The starting design was a 114-residue nanobody directed at an HPr domain-containing protein from Mageeibacillus indolicus.

Target sequence: MKIGKILFKSTTDIVNFVHIVNRYPYRIDLVSGNYRVDGKSIMGIFSLPLSTAVQFEIYADDCTDLTQALQPFVVA

Starting nanobody, numbered sequentially rather than by an antibody scheme: QVQLVESGGGLVQAGGSLRLSCAASGSILRLYVTGWYRQAPGKQRELVAAINSYGRLLYADSVKGRFTLSRDNAKNTVYLQMNSLKPEDTAVYYCNVYRGRDYWGQGTQVTVSS

Structure prediction before any mutation:
Amino acid sequence: MKIGKILFKSTTDIVNFVHIVNRYPYRIDLVSGNYRVDGKSIMGIFSLPLSTAVQFEIYADDCTDLTQALQPFVVA
Amino acid sequence: QVQLVESGGGLVQAGGSLRLSCAASGSILRLYVTGWYRQAPGKQRELVAAINSYGRLLYADSVKGRFTLSRDNAKNTVYLQMNSLKPEDTAVYYCNVYRGRDYWGQGTQVTVSS
Repeated sequence: MKIGKILFKSTTDIVNFVHIVNRYPYRIDLVSGNYRVDGKSIMGIFSLPLSTAVQFEIYADDCTDLTQALQPFVVA
Repeated sequence: QVQLVESGGGLVQAGGSLRLSCAASGSILRLYVTGWYRQAPGKQRELVAAINSYGRLLYADSVKGRFTLSRDNAKNTVYLQMNSLKPEDTAVYYCNVYRGRDYWGQGTQVTVSS
């Protein structure tokens, strides 16, 4: 499982993120406090408090292709 | 039990306007992500516009500047004001509430003629 933090600076970032993530077969969740949503669901992500960074969790042993694609959003 | 009732669809000439309404019962729209999707024949259902519980708005690029989503909390209703309509906006428009999963209305047909 690969973990990192991302920040959405705009609603455009959310749309771009979901388009990227949906190109890959890996399960990915976004976590903010007590909330967990499907990282492939634009409506689920849009439901989160988006003013702060959120944690991603990719359920795969080798997901380097996806983590590289997500670098524009990564903050830690 | 969530129920969503769309209205305001119809036939309109290109360049015209329509206002769609979605009245909800069984769910308080202000507390959830609410919005509109559309589906043209032979195409997948696509997001048009959404508003979250914090009041933030999201629009598809194809409708930005032409469509405006609003919410009336007192009437538990969301609206889609559609201006400068184009033939490619022709679709069935579905009201949606995301509450752990998607809940859908029955849809309202919008047809834009040239």

The nanobody sat mainly on a target helix bearing M43 and F46. Its V33 (CDR1) and A50 (CDR2) touched both residues, while Y98 (CDR3) and framework Y37 met M43. In CDR2, N52, R56 and L58 gathered around the target's F46, with N52 hydrogen bonding to its backbone, and Y54 reached the target's P49. All structures and outcomes described here were computed, not measured.

The first variant, N52H in CDR2, ranked far lower than the starting design. Asparagine had rested against the target's F46 and hydrogen bonded to its backbone, whereas with histidine no reliable complex was predicted. The bulkier ring probably could not reproduce that close fit.

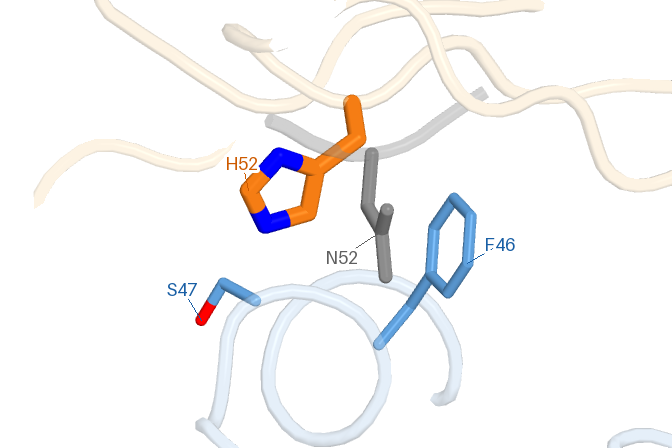
N52H near the target's F46 and S47, with the old side chain gray, the new one orange and target residues blue. Here and below, any dashes link polar atoms that lie close in one sampled model; the text counts only contacts that most of the models share.

With Y98L in CDR3, computed binding went down. Tyrosine had covered the target's M43 and G44, but leucine reached only M43. Glycine leaves a helix surface exposed, and a flat ring may cover it better than a shorter, branched chain.

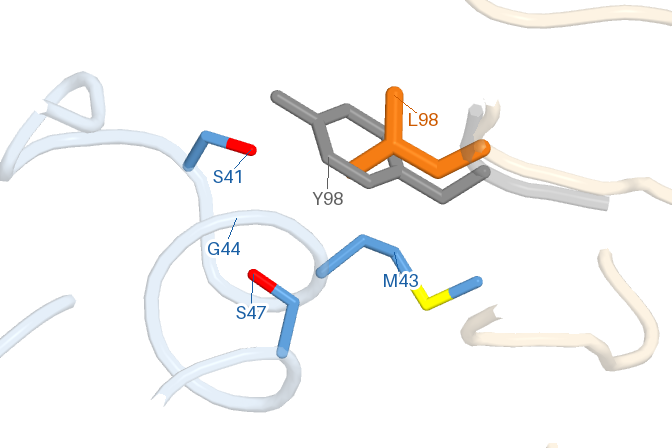
Y98L beside the target's S41, M43, G44 and S47.

V33F/Y98F came out far behind in the prediction and could not be placed with confidence. It put a large ring where valine had nestled among the target's M43, F46 and S47, and removed the hydroxyl at binder position 98. Crowding was plausible, though the two effects were not separated.

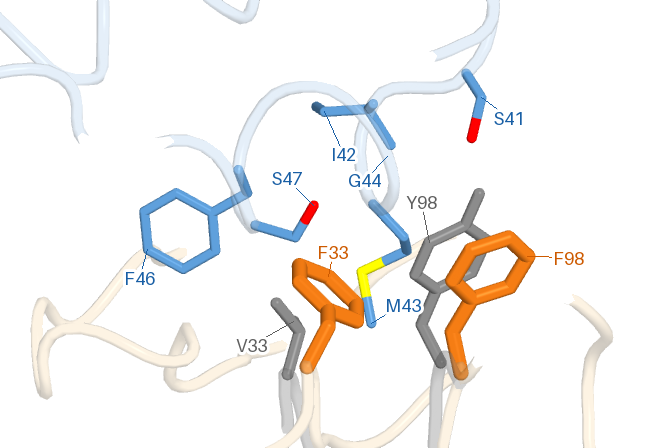
V33F/Y98F laid onto the earlier design's pose, near the target's M43, G44, F46 and S47.

V33M/D102Y was also far inferior by the score, with no dependable pose. Methionine is flexible but longer than valine, and may have overfilled the same space. The CDR3 mutation enlarged a residue that had only grazed the target's M43.

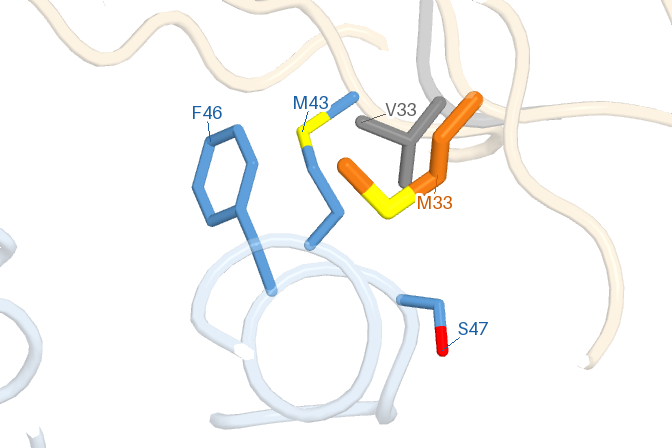
V33M beside the target's M43, F46 and S47.

For V33F/Y54A, computed binding fell sharply and the pose became uncertain. Besides adding bulk against the target helix, the pair removed the CDR2 ring that had lain on the target's P49. Either could have contributed.

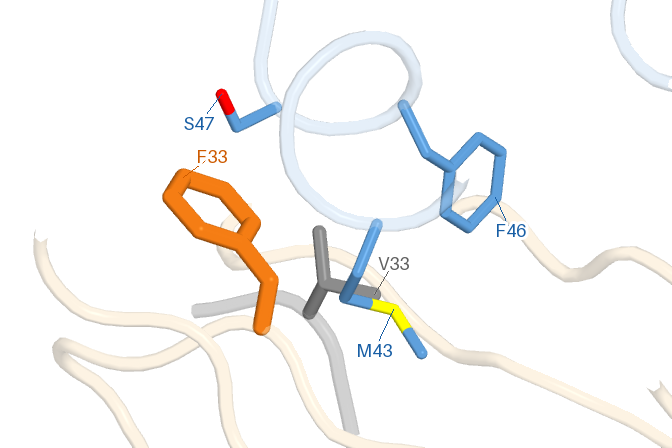
V33F beside the target's M43, F46 and S47.

N52S/Y54F ranked lower. Phenylalanine kept the contact with the target's P49, and serine still touched its F46, but the backbone hydrogen bond was gone. Serine may be too short to make it, although the missing tyrosine hydroxyl could also have mattered.

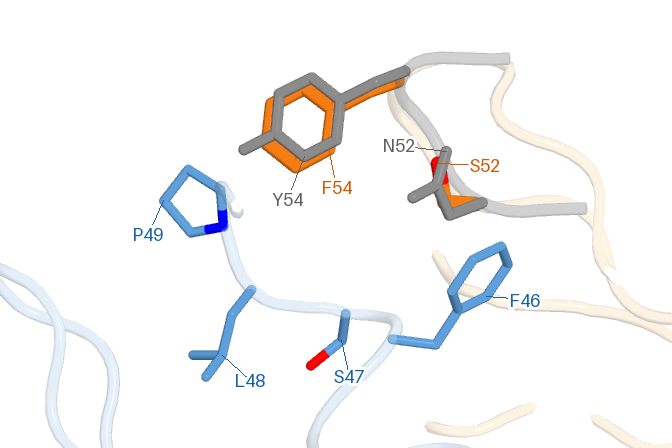
N52S/Y54F near the target's F46, S47, L48 and P49.

The CDR2 pair N52I/R56K came out far behind in the prediction, leaving no trustworthy complex to inspect. Both original residues had touched the target's F46. Isoleucine has no side-chain hydrogen bond donor, and lysine keeps arginine's charge but lacks its flat guanidinium group, which suits aromatic neighbors.

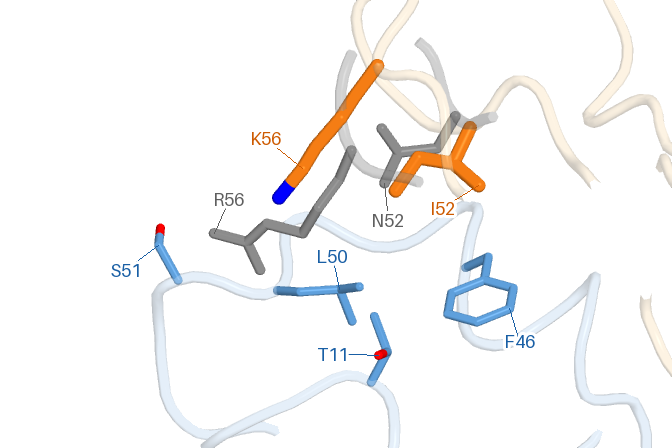
N52I/R56K near the target's T11, F46, L50 and S51.

V33L alone ranked far lower and gave no convincing pose. Leucine is hydrophobic like valine, so size or shape was the likely difficulty in the space bounded by the target's M43, F46 and S47.

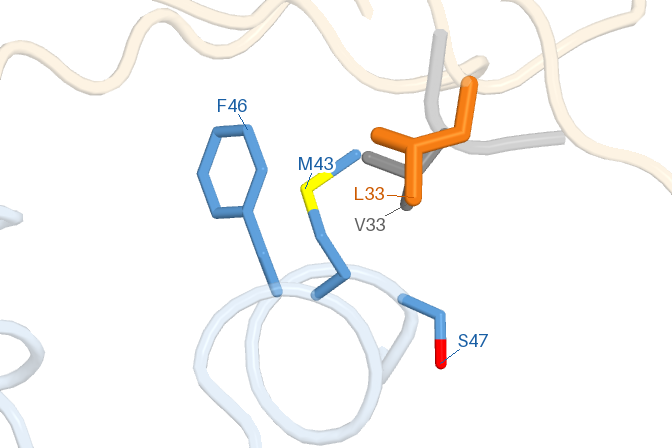
V33L beside the target's M43, F46 and S47.

With V33I, computed binding again dropped steeply, and the placement was unreliable. Isoleucine preserves valine's branching and adds only one carbon, which suggested that there was no spare room against the target helix.

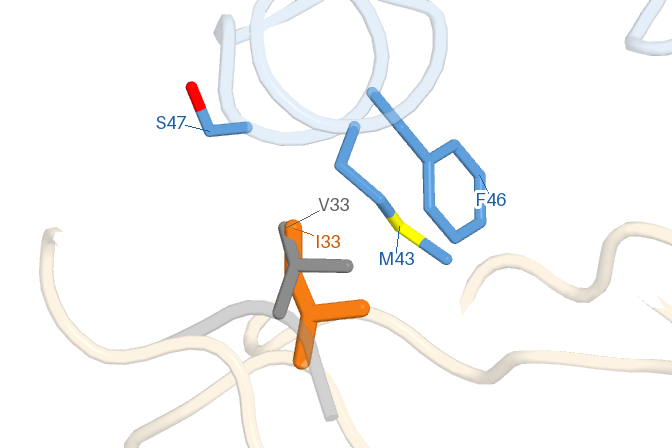
V33I beside the target's M43, F46 and S47.

N52T/Y98V was far inferior by the score, and its binding mode remained unresolved. Short, branched residues replaced both the amide bonded to the target's F46 and the ring over its M43 and G44, possibly weakening both sides of the interface.

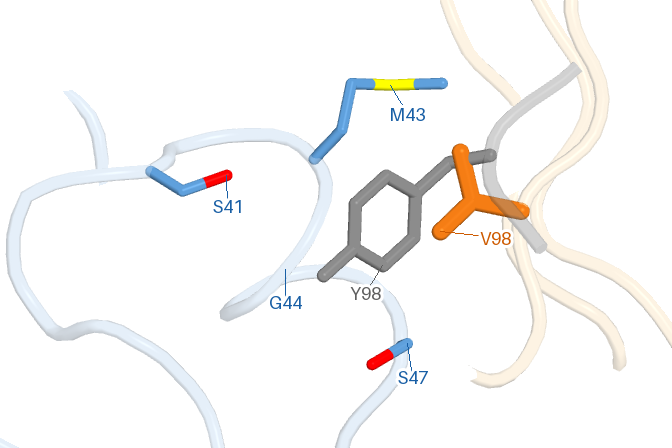
Y98V beside the target's S41, M43, G44 and S47.

D102Y by itself finished about level with the starting design. Where aspartate had only brushed the target's M43, tyrosine lay against it and hydrogen bonded to its backbone and to the target's S41. These contacts did not explain the absence of a gain. The result did point to methionine as the likelier liability in V33M/D102Y.

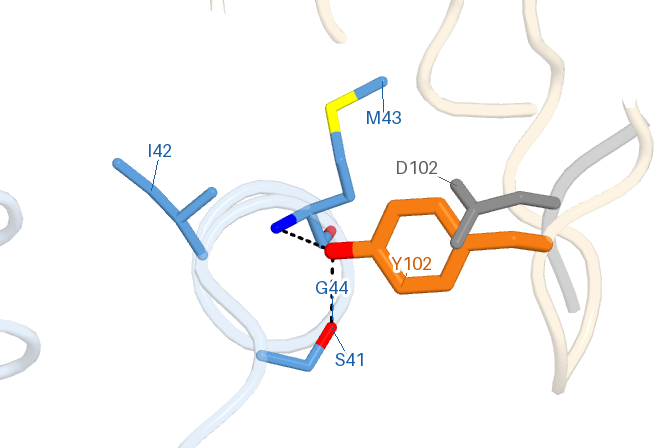
D102Y near the target's S41, I42, M43 and G44.

I51L/N52D in CDR2 came out behind in the prediction. Binder position 51 remained marginal to the interface, and binder N96 gained contact with the target's M43. Aspartate still touched the target's F46 but lost the hydrogen bond, plausibly because a carboxylate cannot donate to a backbone carbonyl as an amide can.

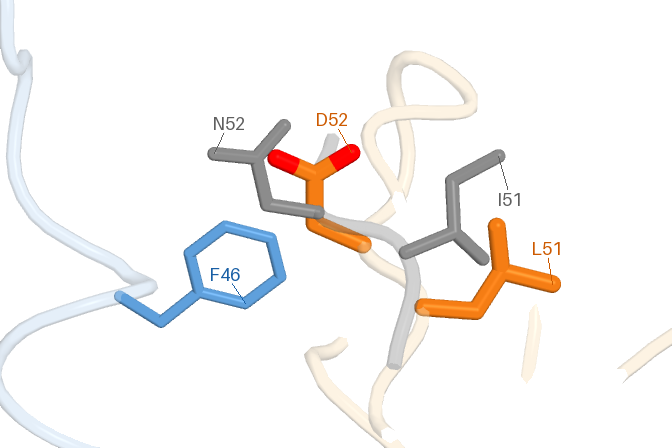
I51L/N52D near the target's F46.

Y54W/D102F ranked lower. Tryptophan spread from the target's P49 onto L48, phenylalanine settled against the target's M43, and binder Y98 newly reached the target's S47. The added contacts did not account for the decline, and neither mutation could be singled out.

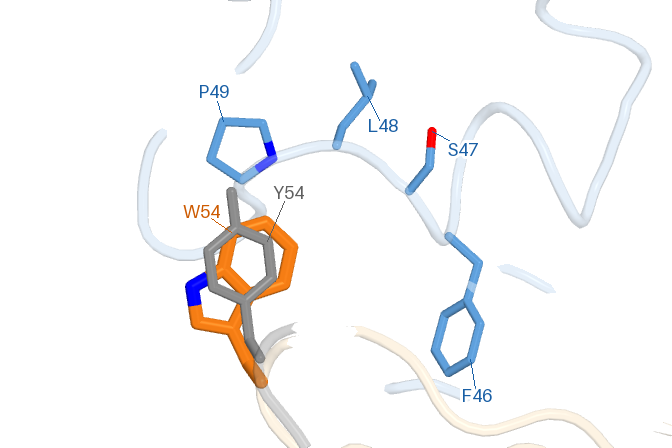
Y54W beside the target's F46, S47, L48 and P49.

Computed binding went down with Y54F/L58I. The ring at binder position 54 still met the target's P49, while isoleucine kept the target's T11 and F46 but lost I42. Branching nearer the backbone may have covered this patch less well, though Y54F could have shared the cost.

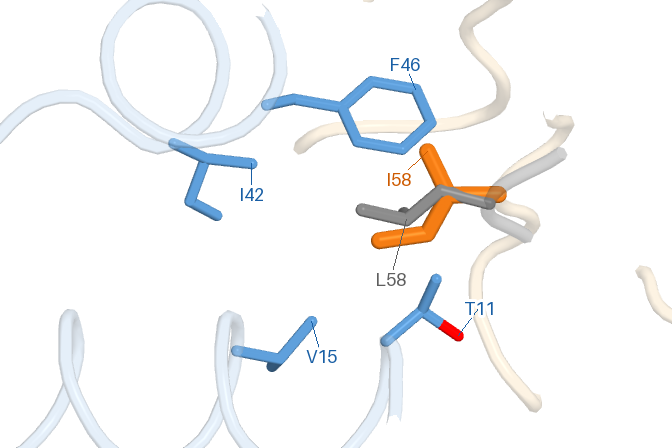
L58I beside the target's T11, V15, I42 and F46.

V33A/D102F was inferior by the score. Alanine touched the target's S47 but no longer M43 or F46, while phenylalanine leaned on M43. The pair alone could not show which mutation was responsible.

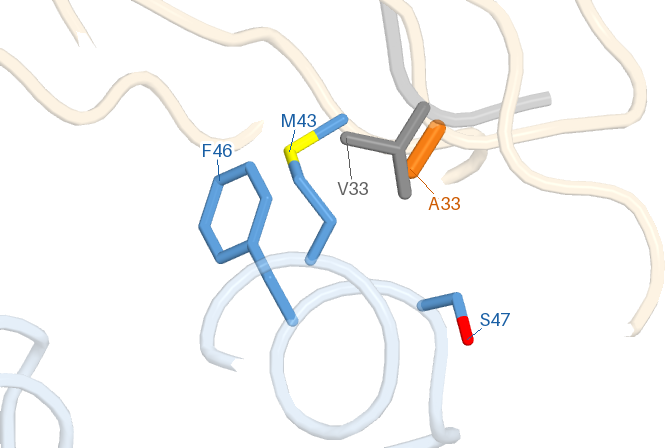
V33A beside the target's M43, F46 and S47.

L58N came out far behind in the prediction, without a credible pose. Leucine had lain against the target's T11, I42 and F46. Asparagine is similar in size but polar, and was probably ill suited to burial on this largely hydrophobic surface.

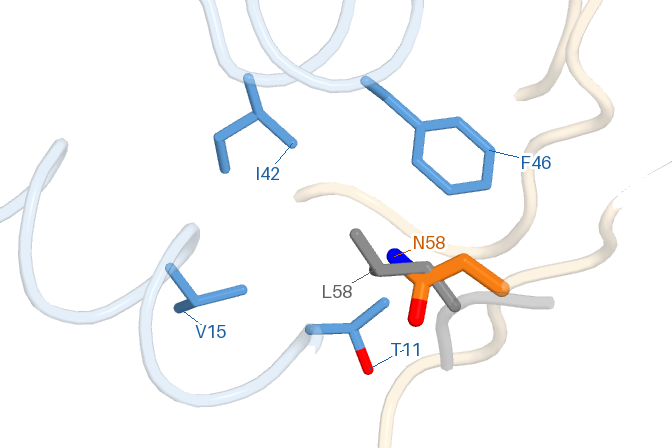
L58N beside the target's T11, V15, I42 and F46.

V33A on its own ranked higher than the starting design and became the best design so far. Alanine kept the target's M43 and S47 but lost F46, and framework L47 left the target's I42. In exchange, binder N96 reached M43, and binder Y98 met the target's V37 and hydrogen bonded to the backbone of its D38. The smaller side chain may have let CDR3 settle closer. The result also implicated D102F in the decline of V33A/D102F.

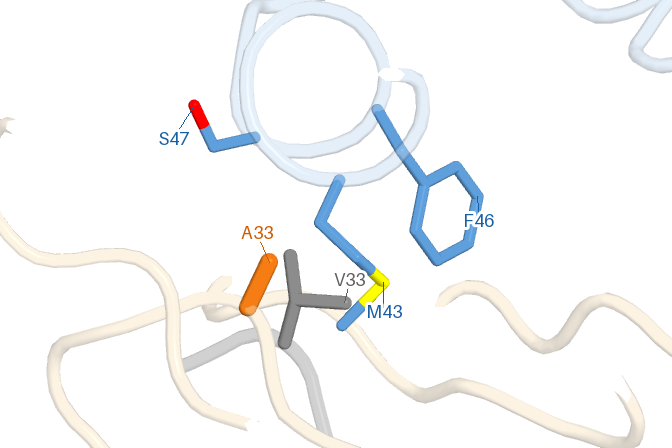
V33A beside the target's M43, F46 and S47.

Added to the V33A design, G35D/Y98K sent computed binding sharply down and left the pose in doubt. Aspartate brought bulk and charge to a CDR1 position just beside the target's M43. Lysine replaced the ring that had spanned the target's V37, D38, S41, M43 and G44. Either change might have disrupted the fit.

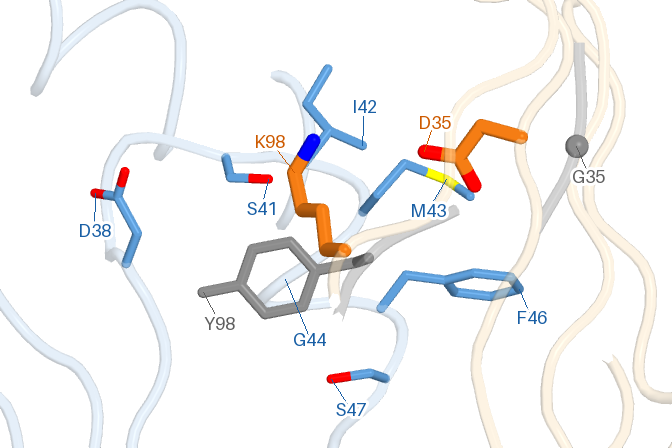
G35D/Y98K laid onto the earlier design's pose, near the target's D38, S41, M43 and G44.

G55D/L58F, also built on V33A, came out ahead in the prediction, and both CDR2 mutations were kept. Phenylalanine retained leucine's contacts with the target's T11 and F46 and extended to V15, suggesting that this hydrophobic patch had room for a ring. Binder position 55 made no lasting target contact before or after, but an indirect effect on the loop could not be excluded.

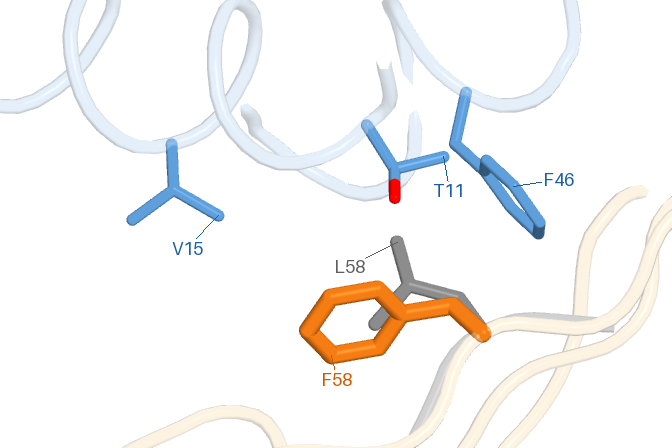
L58F beside the target's T11, V15 and F46.

The best design overall was therefore V33A/G55D/L58F, which ranked far higher than the start and had a confidently predicted interface. In this model, binder A33 touched the target's F46 again, R56 also reached the target's L50, and D102 hydrogen bonded to the target's S41.

Final nanobody: QVQLVESGGGLVQAGGSLRLSCAASGSILRLYATGWYRQAPGKQRELVAAINSYDRLFYADSVKGRFTLSRDNAKNTVYLQMNSLKPEDTAVYYCNVYRGRDYWGQGTQVTVSS

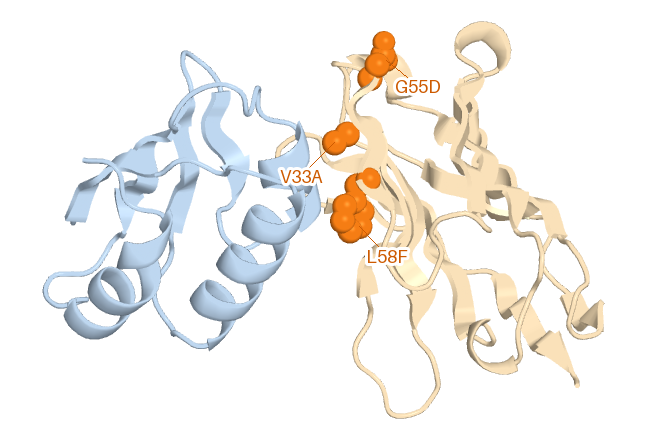
The final complex, with the target pale blue, the binder pale orange and side chains that differ from the start as orange spheres.

The predictions favored a binder fitted closely around the target's M43 and F46, supported by binder Y37, A50, R56 and N96. They favored a small side chain at binder position 33, where alanine surpassed valine and every variant with a larger residue fell far behind. Asparagine was preferred at 52, where it bonded to the target's backbone at F46, and tyrosine at 98, where it covered M43 and G44 and bonded to the backbone of D38. Position 58 called for a hydrophobic side chain, with phenylalanine, accompanied by D55, doing best against the target's T11, V15 and F46. No variant that replaced binder Y54, over the target's P49, did better, although it was never changed alone.

The changes to avoid, by these predictions, were added bulk at binder position 33, a polar residue at 58, and loss of the amide at 52 or the ring at 98. Aromatic residues at 102 added contacts without a computed gain, so fit appeared to matter more to this target than the sheer amount of contact.